Mutating a nanobody against a MutS-like domain

The target is the DNA mismatch repair protein MutS-like N-terminal domain-containing protein from Bacteroides.

Target sequence: MIELFDNLKNIYPDKIILLRIDNYYELYREDAKRASGVLHINALTRIVNDEDISVIRFHMQDLSRNLEKLVRGGLKVAIYDDKL

Starting nanobody, numbered sequentially: QVQLVETGGGLVQAGGSLRLSCAASGRTSGISFVAWFRQAPGTEREFVALILRSGSTFYADSVKGRFVISRDNDKNMAYLQMNSLKSEDTAIYYCGADLDKRGDVLIFDESEFYWGQGTQVTVSS

Computed backbone of the complex, before any changes:
């Protein structure tokens, strides 16, 4: 998933990337740090290939509320979810 | 490209209902979603609701349970049913649409939307 995230950031460098993982949405790296302040969700650290990566995740049922907060915070959002 | 026209605005008493319509014309087959935003005087435009091509819906917390977004694919129409209206709902309501080029990524970026001209909703106490 981090490779997919990095590819999407190259395509949409000005947008916050939300990735659908099972029943959750995840944000990574600087997107996670920026979203942490807007959503009031603490970022966690995940180790991928010996790299510490900031991660936020939230359940898909909260997408509408969290999307509103991100947009009201002035952020542009790209959501990767083939089920939407 | 794509043109959007809102109708159904007007004056309504608090507690009342209105139904807004958004008619899309032009190259409508590329529309990934239709959304409603609103703007009250002296404020920034704010998200209200959206409906995806799939039929999935999303709502701002301030309208959840009171507003219902729907669509009619055959008519290229989207609707916003507004119930239990409050004075705080007074605003110009805009429909917006995004064209999805990928099919697996939804882009929520207001600067890239097609917008209608807006319709005024006024809720009197």
């Amino acid at each position: 998933m981090i490779e997919l995230f990095d590819n999407l950031k190259n395509i949409y460098p000005d947008k916050i990337i939300l990735l659908r993982i099972d029943n959750y949405y995840e944000l990574y790296r600087e997107d996670a740090k920026r979203a942490s302040g807007v959503l009031h969700i603490n970022a966690l650290t995940r180790i991928v290939n010996d790299e510490d990566i900031s991660v936020i995740r939230f359940h898909m049922q909260d997408l509408s509320r969290n999307l509103e907060k991100l947009v009201r915070g002035g952020l542009k959002v790209a959501i990767y979810d083939d089920k939407l | 490209q794509v043109q959007l026209v809102e109708t159904g605005g007007g004056l309504v008493q608090a507690g009342g209902s209105l139904r807004l319509s958004c008619a899309a014309s032009g190259r409508t087959s590329g529309i990934s979603f239709v959304a409603w935003f609103r703007q009250a005087p002296g404020t920034e435009r704010e998200f209200v609701a959206l409906i995806l091509r799939s039929g999935s819906t999303f709502y701002a917390d301030s309208v959840k349970g009171r507003f219902v977004i729907s669509r009619d694919n055959d008519k290229n129409m989207a609707y916003l049913q507004m119930n239990s209206l409050k004075s705080e709902d007074t605003a110009i309501y805009y429909c917006g649409a995004d064209l999805d080029k990928r099919g697996d990524v939804l882009i929520f970026d207001e600067s890239e939307f097609y917008w209608g001209q807006g319709t005024q909703v006024t809720v009197s106490s």

All structures and binding changes here are computed predictions, not measurements.

The first step puts aspartate in place of the binder's Phe108, and binding is predicted to be far looser than with the starting design. This CDR3 phenylalanine packs against the target's Leu67 and makes a backbone hydrogen bond with its Val77. The variant has no reliable pose, plausibly because a charge is costly against a hydrophobic surface.

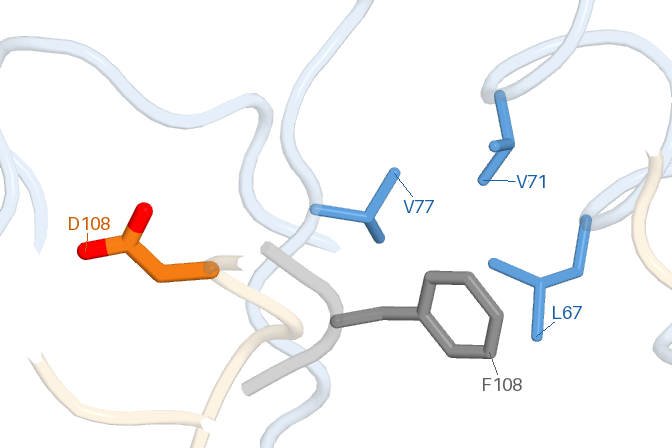
Aspartate replacing Phe108, overlaid on the earlier pose near Leu67, Val71 and Val77, with the old side chain gray, the new orange and the target blue. In every panel, a dashed line is a polar contact in that particular model; some don't hold up in repeat predictions, and the text doesn't count them.

With isoleucine in place of Leu52 and arginine in place of Tyr59, both in CDR2, binding should stay about the same. Residue 52 still rests on the target's Leu84, and residue 59 still forms a hydrogen bond with its Ser64, a backbone contact that may depend little on the side chain. The starting sequence remains the working design.

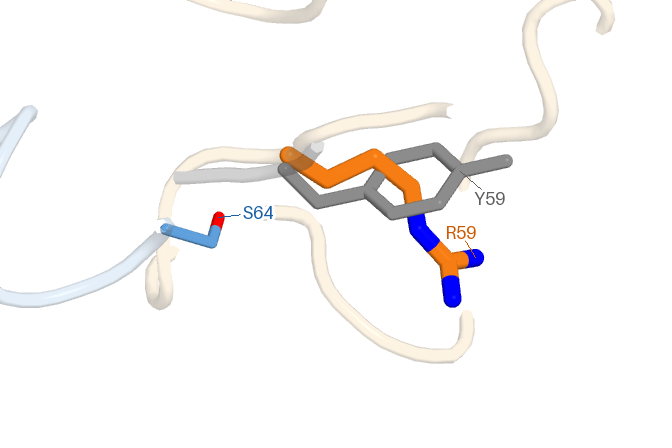
Arginine replacing Tyr59, beside the target's Ser64.

What arginine in place of Phe108 does is sharply reduce predicted binding. Again no dependable pose emerges, so the patch around the target's Leu67 seems to take a positive charge no better than a negative one.

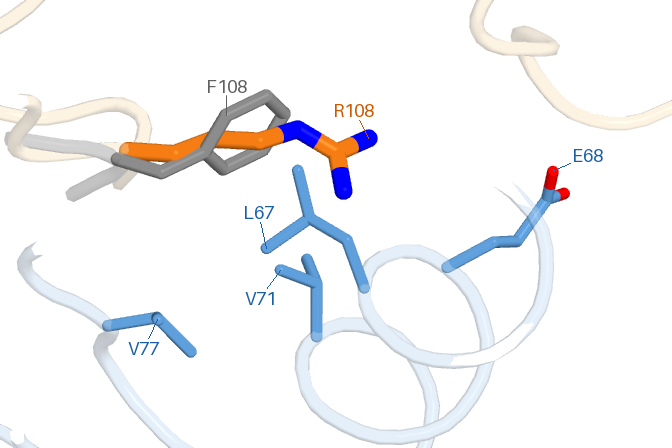
Arginine replacing Phe108, near the target's Leu67, Glu68, Val71 and Val77.

Valine in place of Leu106, with phenylalanine in place of Ile107, gives a binder predicted to be much looser. Leu106 pairs its backbone with the target's Ile79 and touches Leu84, while Ile107 lies against the target's Tyr12, Lys15 and Ala78. The variant cannot be placed with confidence. The new ring may be too bulky, but either mutation could be responsible.

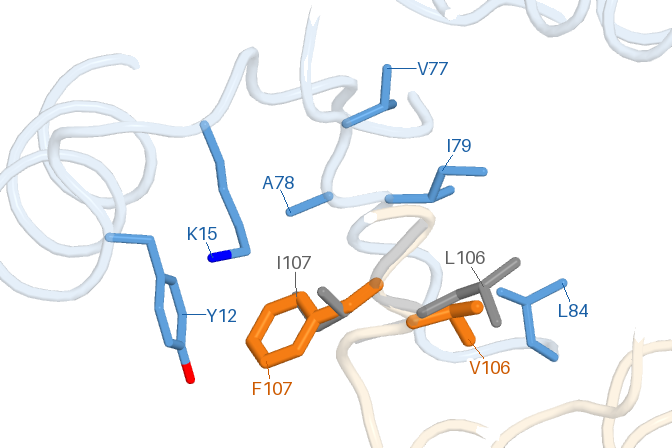
Valine at 106 and phenylalanine at 107, near the target's Tyr12, Lys15, Ala78, Ile79 and Leu84.

When asparagine goes in place of Phe108, the hold on the target should weaken greatly. Even this neutral residue leaves the pose uncertain, which suggests that the common problem at 108 is losing a large hydrophobic ring.

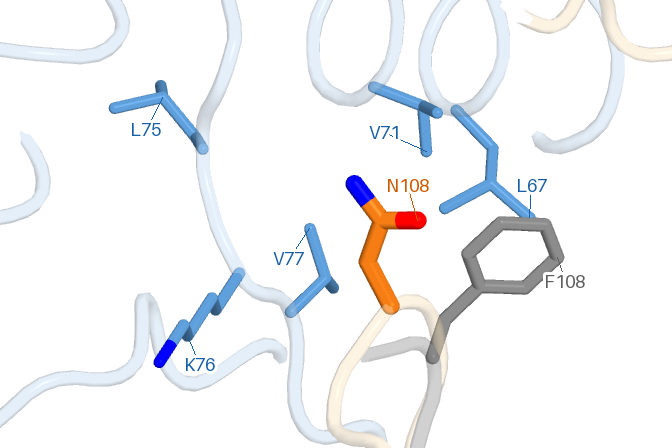
Asparagine replacing Phe108, near the target's Leu67, Val71 and Val77.

Methionine in place of Leu106 leaves predicted binding essentially as it was. It keeps the backbone bond to the target's Ile79 and the contact with Leu84, and adds packing on Ile79. A flexible hydrophobic chain apparently serves as well as leucine, and the working design is unchanged.

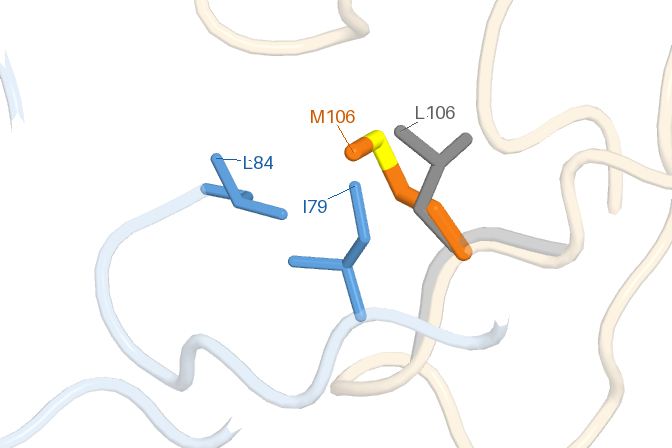
Methionine replacing Leu106, with the target's Ile79 and Leu84.

With threonine in place of Leu52 and arginine in place of Ser54, the binder is predicted to be far tighter. Thr52 keeps the contact with the target's Leu84. Where Ser54 only grazes that leucine, Arg54 lies along the target's Lys83 and Leu84 and donates a hydrogen bond to the backbone of Asp82. That longer reach is an attractive explanation, although neither mutation is tested alone. Both enter the working design.

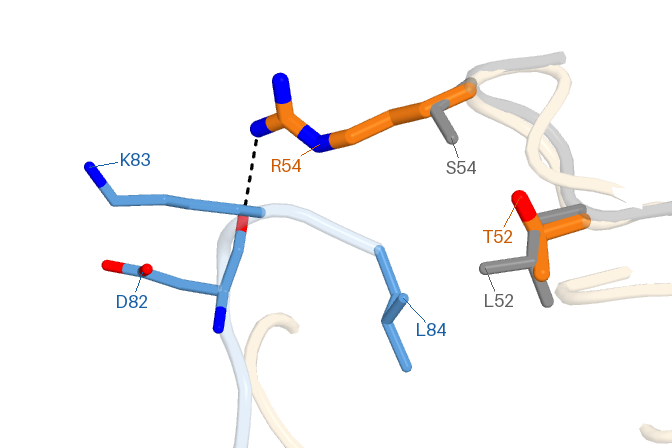
Threonine at 52 and arginine at 54, with the target's Asp82, Lys83 and Leu84.

When valine goes in place of Asp104 and lysine in place of Ser111, binding should weaken considerably. Asp104 packs against the target's Tyr80 and Asp82 and pairs its backbone with Asp81. Valine touches both aspartates but loses the tyrosine and the backbone bond. Lys111 brings a positive charge close to the target's Lys76, which the serine hardly touches, and the binder's Asp109 loses its salt bridge to that lysine. The binder's Arg102 and Val105 also leave the target's Tyr12, so much of CDR3 seems disturbed.

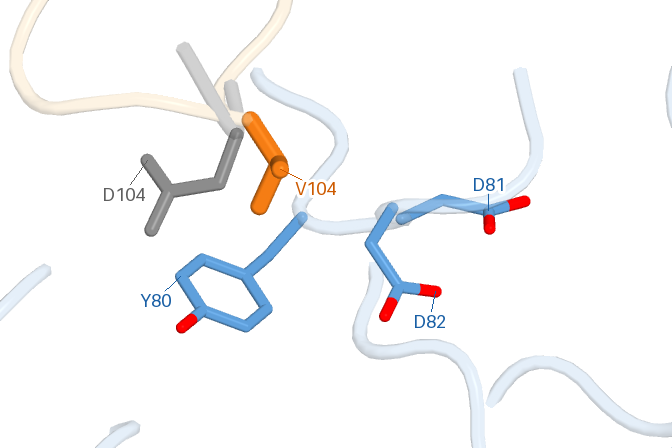
Valine replacing Asp104, with the target's Tyr80, Asp81 and Asp82.

What histidine in place of Asp104 and tyrosine in place of Glu112 do is cut predicted binding steeply. His104 retains the backbone bond but no longer packs on the target's Tyr80, and the binder's Arg102 comes off Tyr12. Tyr112 cannot replace the glutamate's salt bridge with the target's Lys15, a loss that may outweigh removing a negative charge from beside its Asp14.

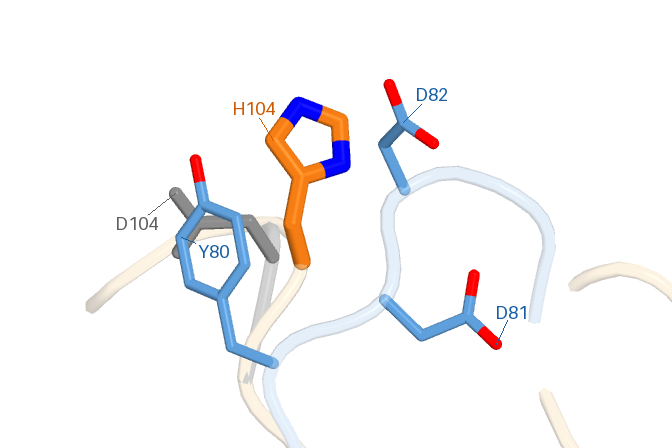
Histidine replacing Asp104, with the target's Tyr80, Asp81 and Asp82.

Tyrosine in place of Phe58, with isoleucine in place of Val105, is predicted to bind more loosely than the working design. Tyr58 covers the same target residues as before, Leu63, Ser64 and Leu84. Ile105 keeps the target's Tyr12 and Ala78 but loses Tyr80, perhaps because the extra carbon fits poorly. New links from the binder's Asp61 to Arg65 and its Asp104 to Tyr80 evidently do not compensate.

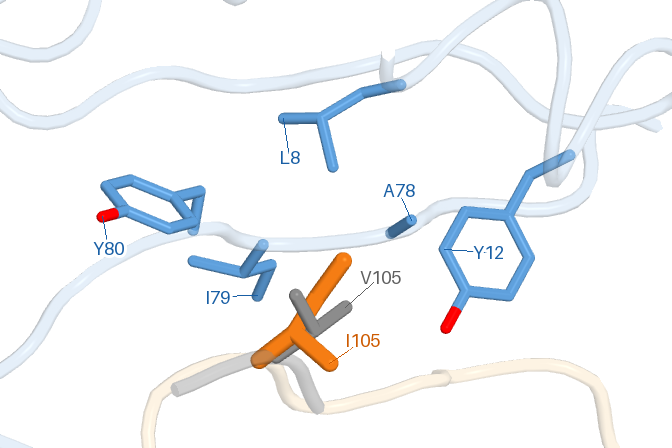
Isoleucine replacing Val105, among the target's Leu8, Tyr12, Ala78 and Tyr80.

When tyrosine in place of Phe58 is combined with arginine in place of Asp104, binding should fall off markedly. Tyr58 again preserves its contacts, and the Asp61 salt bridge reappears. Arg104 keeps the aspartate's contacts and adds a hydrogen bond to the target's Tyr80, but the binder's Val105 loses that ring and its Arg102 loses Tyr12. The longer side chain may be displacing its neighbors.

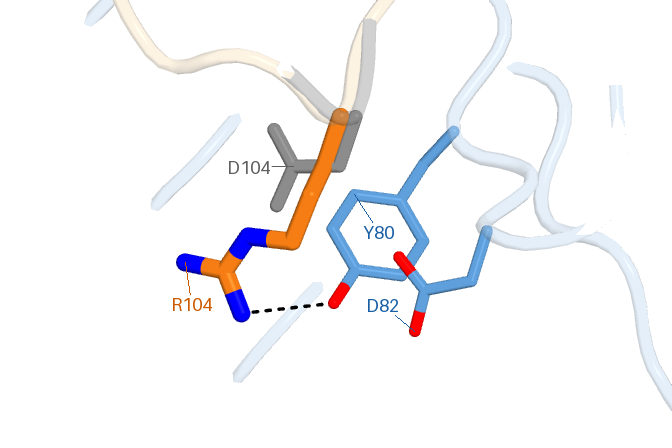
Arginine replacing Asp104, with the target's Tyr80 and Asp82.

What leucine in place of Arg102 does is reduce predicted binding. Leucine still touches the target's Tyr12, but the binder's Val105 slips off Tyr80, so the arginine may help hold this part of CDR3 in position.

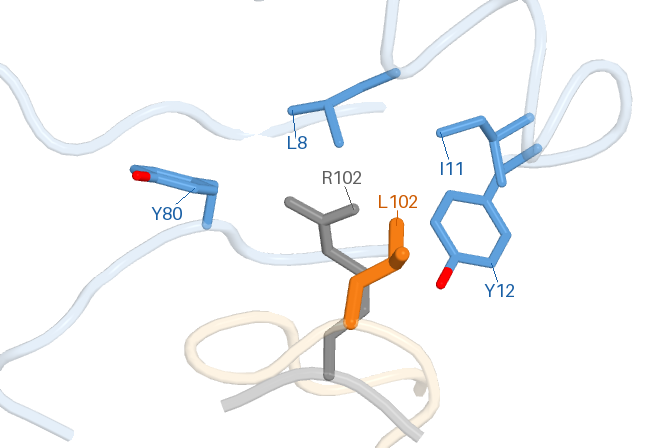
Leucine replacing Arg102, near the target's Leu8, Ile11, Tyr12 and Tyr80.

With asparagine in place of Asp104 and aspartate in place of Leu106, the binder is expected to be far looser, and it has no trustworthy pose. Both positions normally pair with the target's backbone. A charge beside the target's Ile79 and Leu84 looks unfavorable, though the asparagine may contribute too.

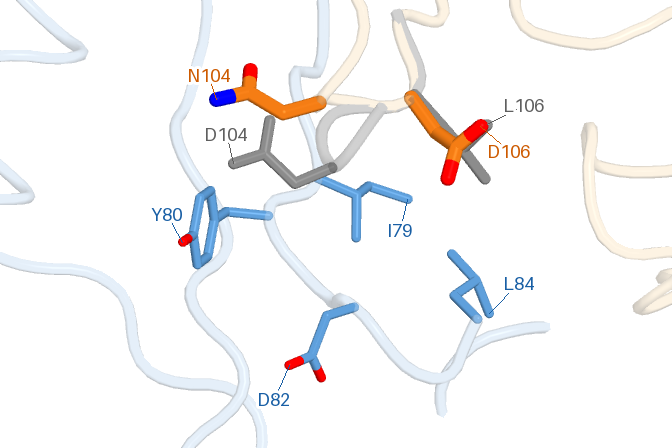
Asparagine at 104 and aspartate at 106, near the target's Ile79, Tyr80, Asp82 and Leu84.

When isoleucine goes in place of Asp104 and alanine in place of Glu112, binding should weaken substantially. Ile104 reproduces the aspartate's contacts, whereas Ala112 makes no lasting contact and gives up the salt bridge to the target's Lys15. That is the visible loss, but since every variant at 104 carries a second mutation, the two effects cannot be separated.

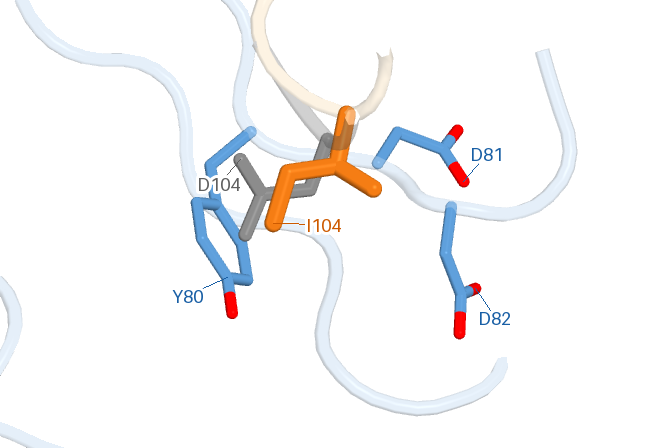
Isoleucine replacing Asp104, with the target's Tyr80, Asp81 and Asp82.

Leucine in place of Phe58, with lysine in place of Val105, greatly reduces predicted binding. No convincing pose remains to inspect. Phe58 normally rests on the target's Leu63, Ser64 and Leu84, and Val105 among its Tyr12, Ala78 and Tyr80, so both mutations alter largely nonpolar packing.

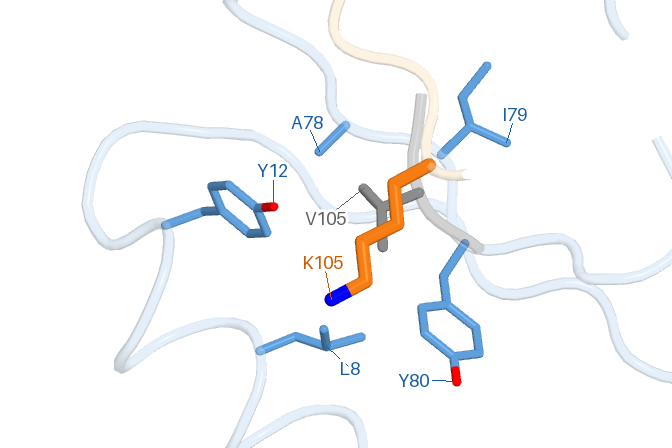
Lysine replacing Val105, near the target's Leu8, Tyr12, Ala78 and Tyr80.

With leucine in place of Phe58 alone, the binder is predicted to be tighter than the working design, and the mutation is kept. Leu58 packs only on the target's Leu63, giving up Ser64 and Leu84, so the contacts do not explain the gain. The result does implicate Lys105 in the previous step, presumably as a long, charged chain in a snug hydrophobic site.

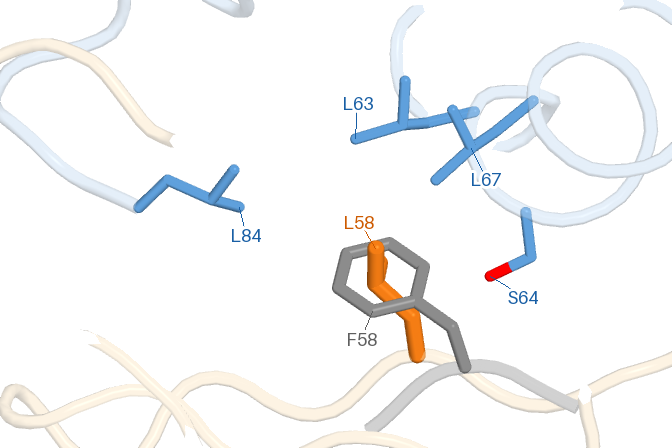
Leucine replacing Phe58, near the target's Leu63, Ser64, Leu67 and Leu84.

When valine goes in place of both Ser56 and Ile107, binding should strengthen. Val56 offers the target's Leu84 a more hydrophobic partner than serine, while Val107 keeps the target's Tyr12 and Lys15 and releases Ala78. The binder's Leu58 now reaches Ser64, and its framework Asp61 gains a backbone hydrogen bond with the target's Glu68, despite their like charges. The binder may be seating a little differently, and both mutations join the working design without separate credit.

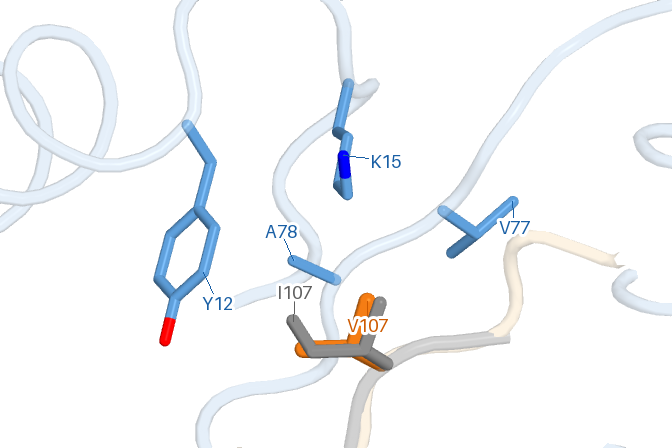
Valine replacing Ile107, near the target's Tyr12, Lys15, Val77 and Ala78.

What leucine in place of Arg102 and proline in place of Gly103 do is leave predicted binding about where it was. Leu102 touches the target's Ile11 as well as Tyr12, Pro103 brushes Tyr80 where glycine has no steady contact, and the binder's Asp61 forms a salt bridge with Arg65. Against that, the binder's Val105 loses Ala78 and Tyr80, and its Leu106 loses Leu84. Gains and losses may cancel, and the pair is not kept.

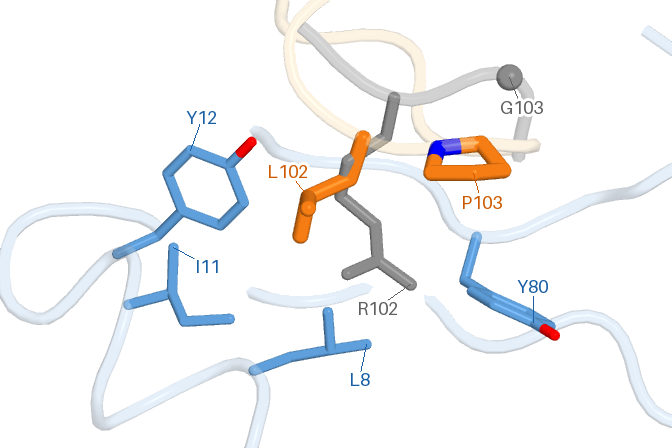
Leucine at 102 and proline at 103, near the target's Leu8, Ile11, Tyr12 and Tyr80.

The best design overall carries Thr52, Arg54, Val56, Leu58 and Val107. It has a confidently modelled interface and is predicted to bind far better than the start.

Final sequence: QVQLVETGGGLVQAGGSLRLSCAASGRTSGISFVAWFRQAPGTEREFVALITRRGVTLYADSVKGRFVISRDNDKNMAYLQMNSLKSEDTAIYYCGADLDKRGDVLVFDESEFYWGQGTQVTVSS

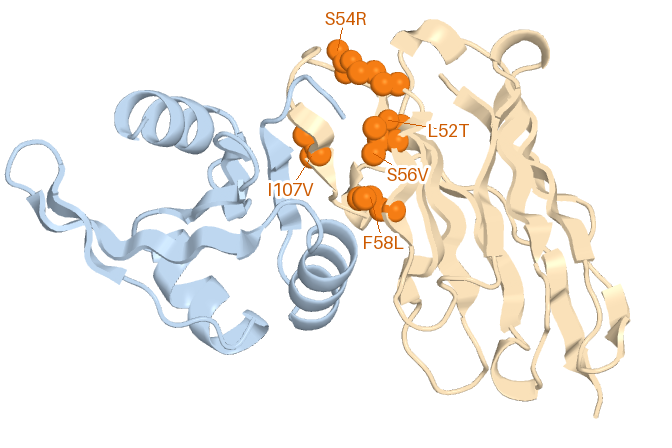
The final complex, with the target pale blue, the binder pale orange and the mutated side chains as orange spheres.

The predictions favor a CDR3 that runs along the target's strand, with the backbones of binder residues 104, 106 and 108 bonded to Asp81, Ile79 and Val77. They favor phenylalanine at 108 against the target's Leu67 and Val71, leucine or methionine at 106, and compact valines at 105 and 107 beside its Tyr12. The binder's Arg102 and Asp104 are safest left alone, as are Asp109 and Glu112, which between them pair with the target's Lys15 and Lys76, and framework Glu46, which pairs with its Arg72.

In CDR2, the favored arrangement surrounds the target's Leu84 with Thr52, Val56 and an Arg54 that reaches the target's backbone, and sets leucine rather than an aromatic ring at 58 against its Leu63. The predictions argue against polar residues at 108 and charge at 105 and, less cleanly because the mutations come in pairs, against charge at 106, extra bulk at 105 or 107, and lysine at 111.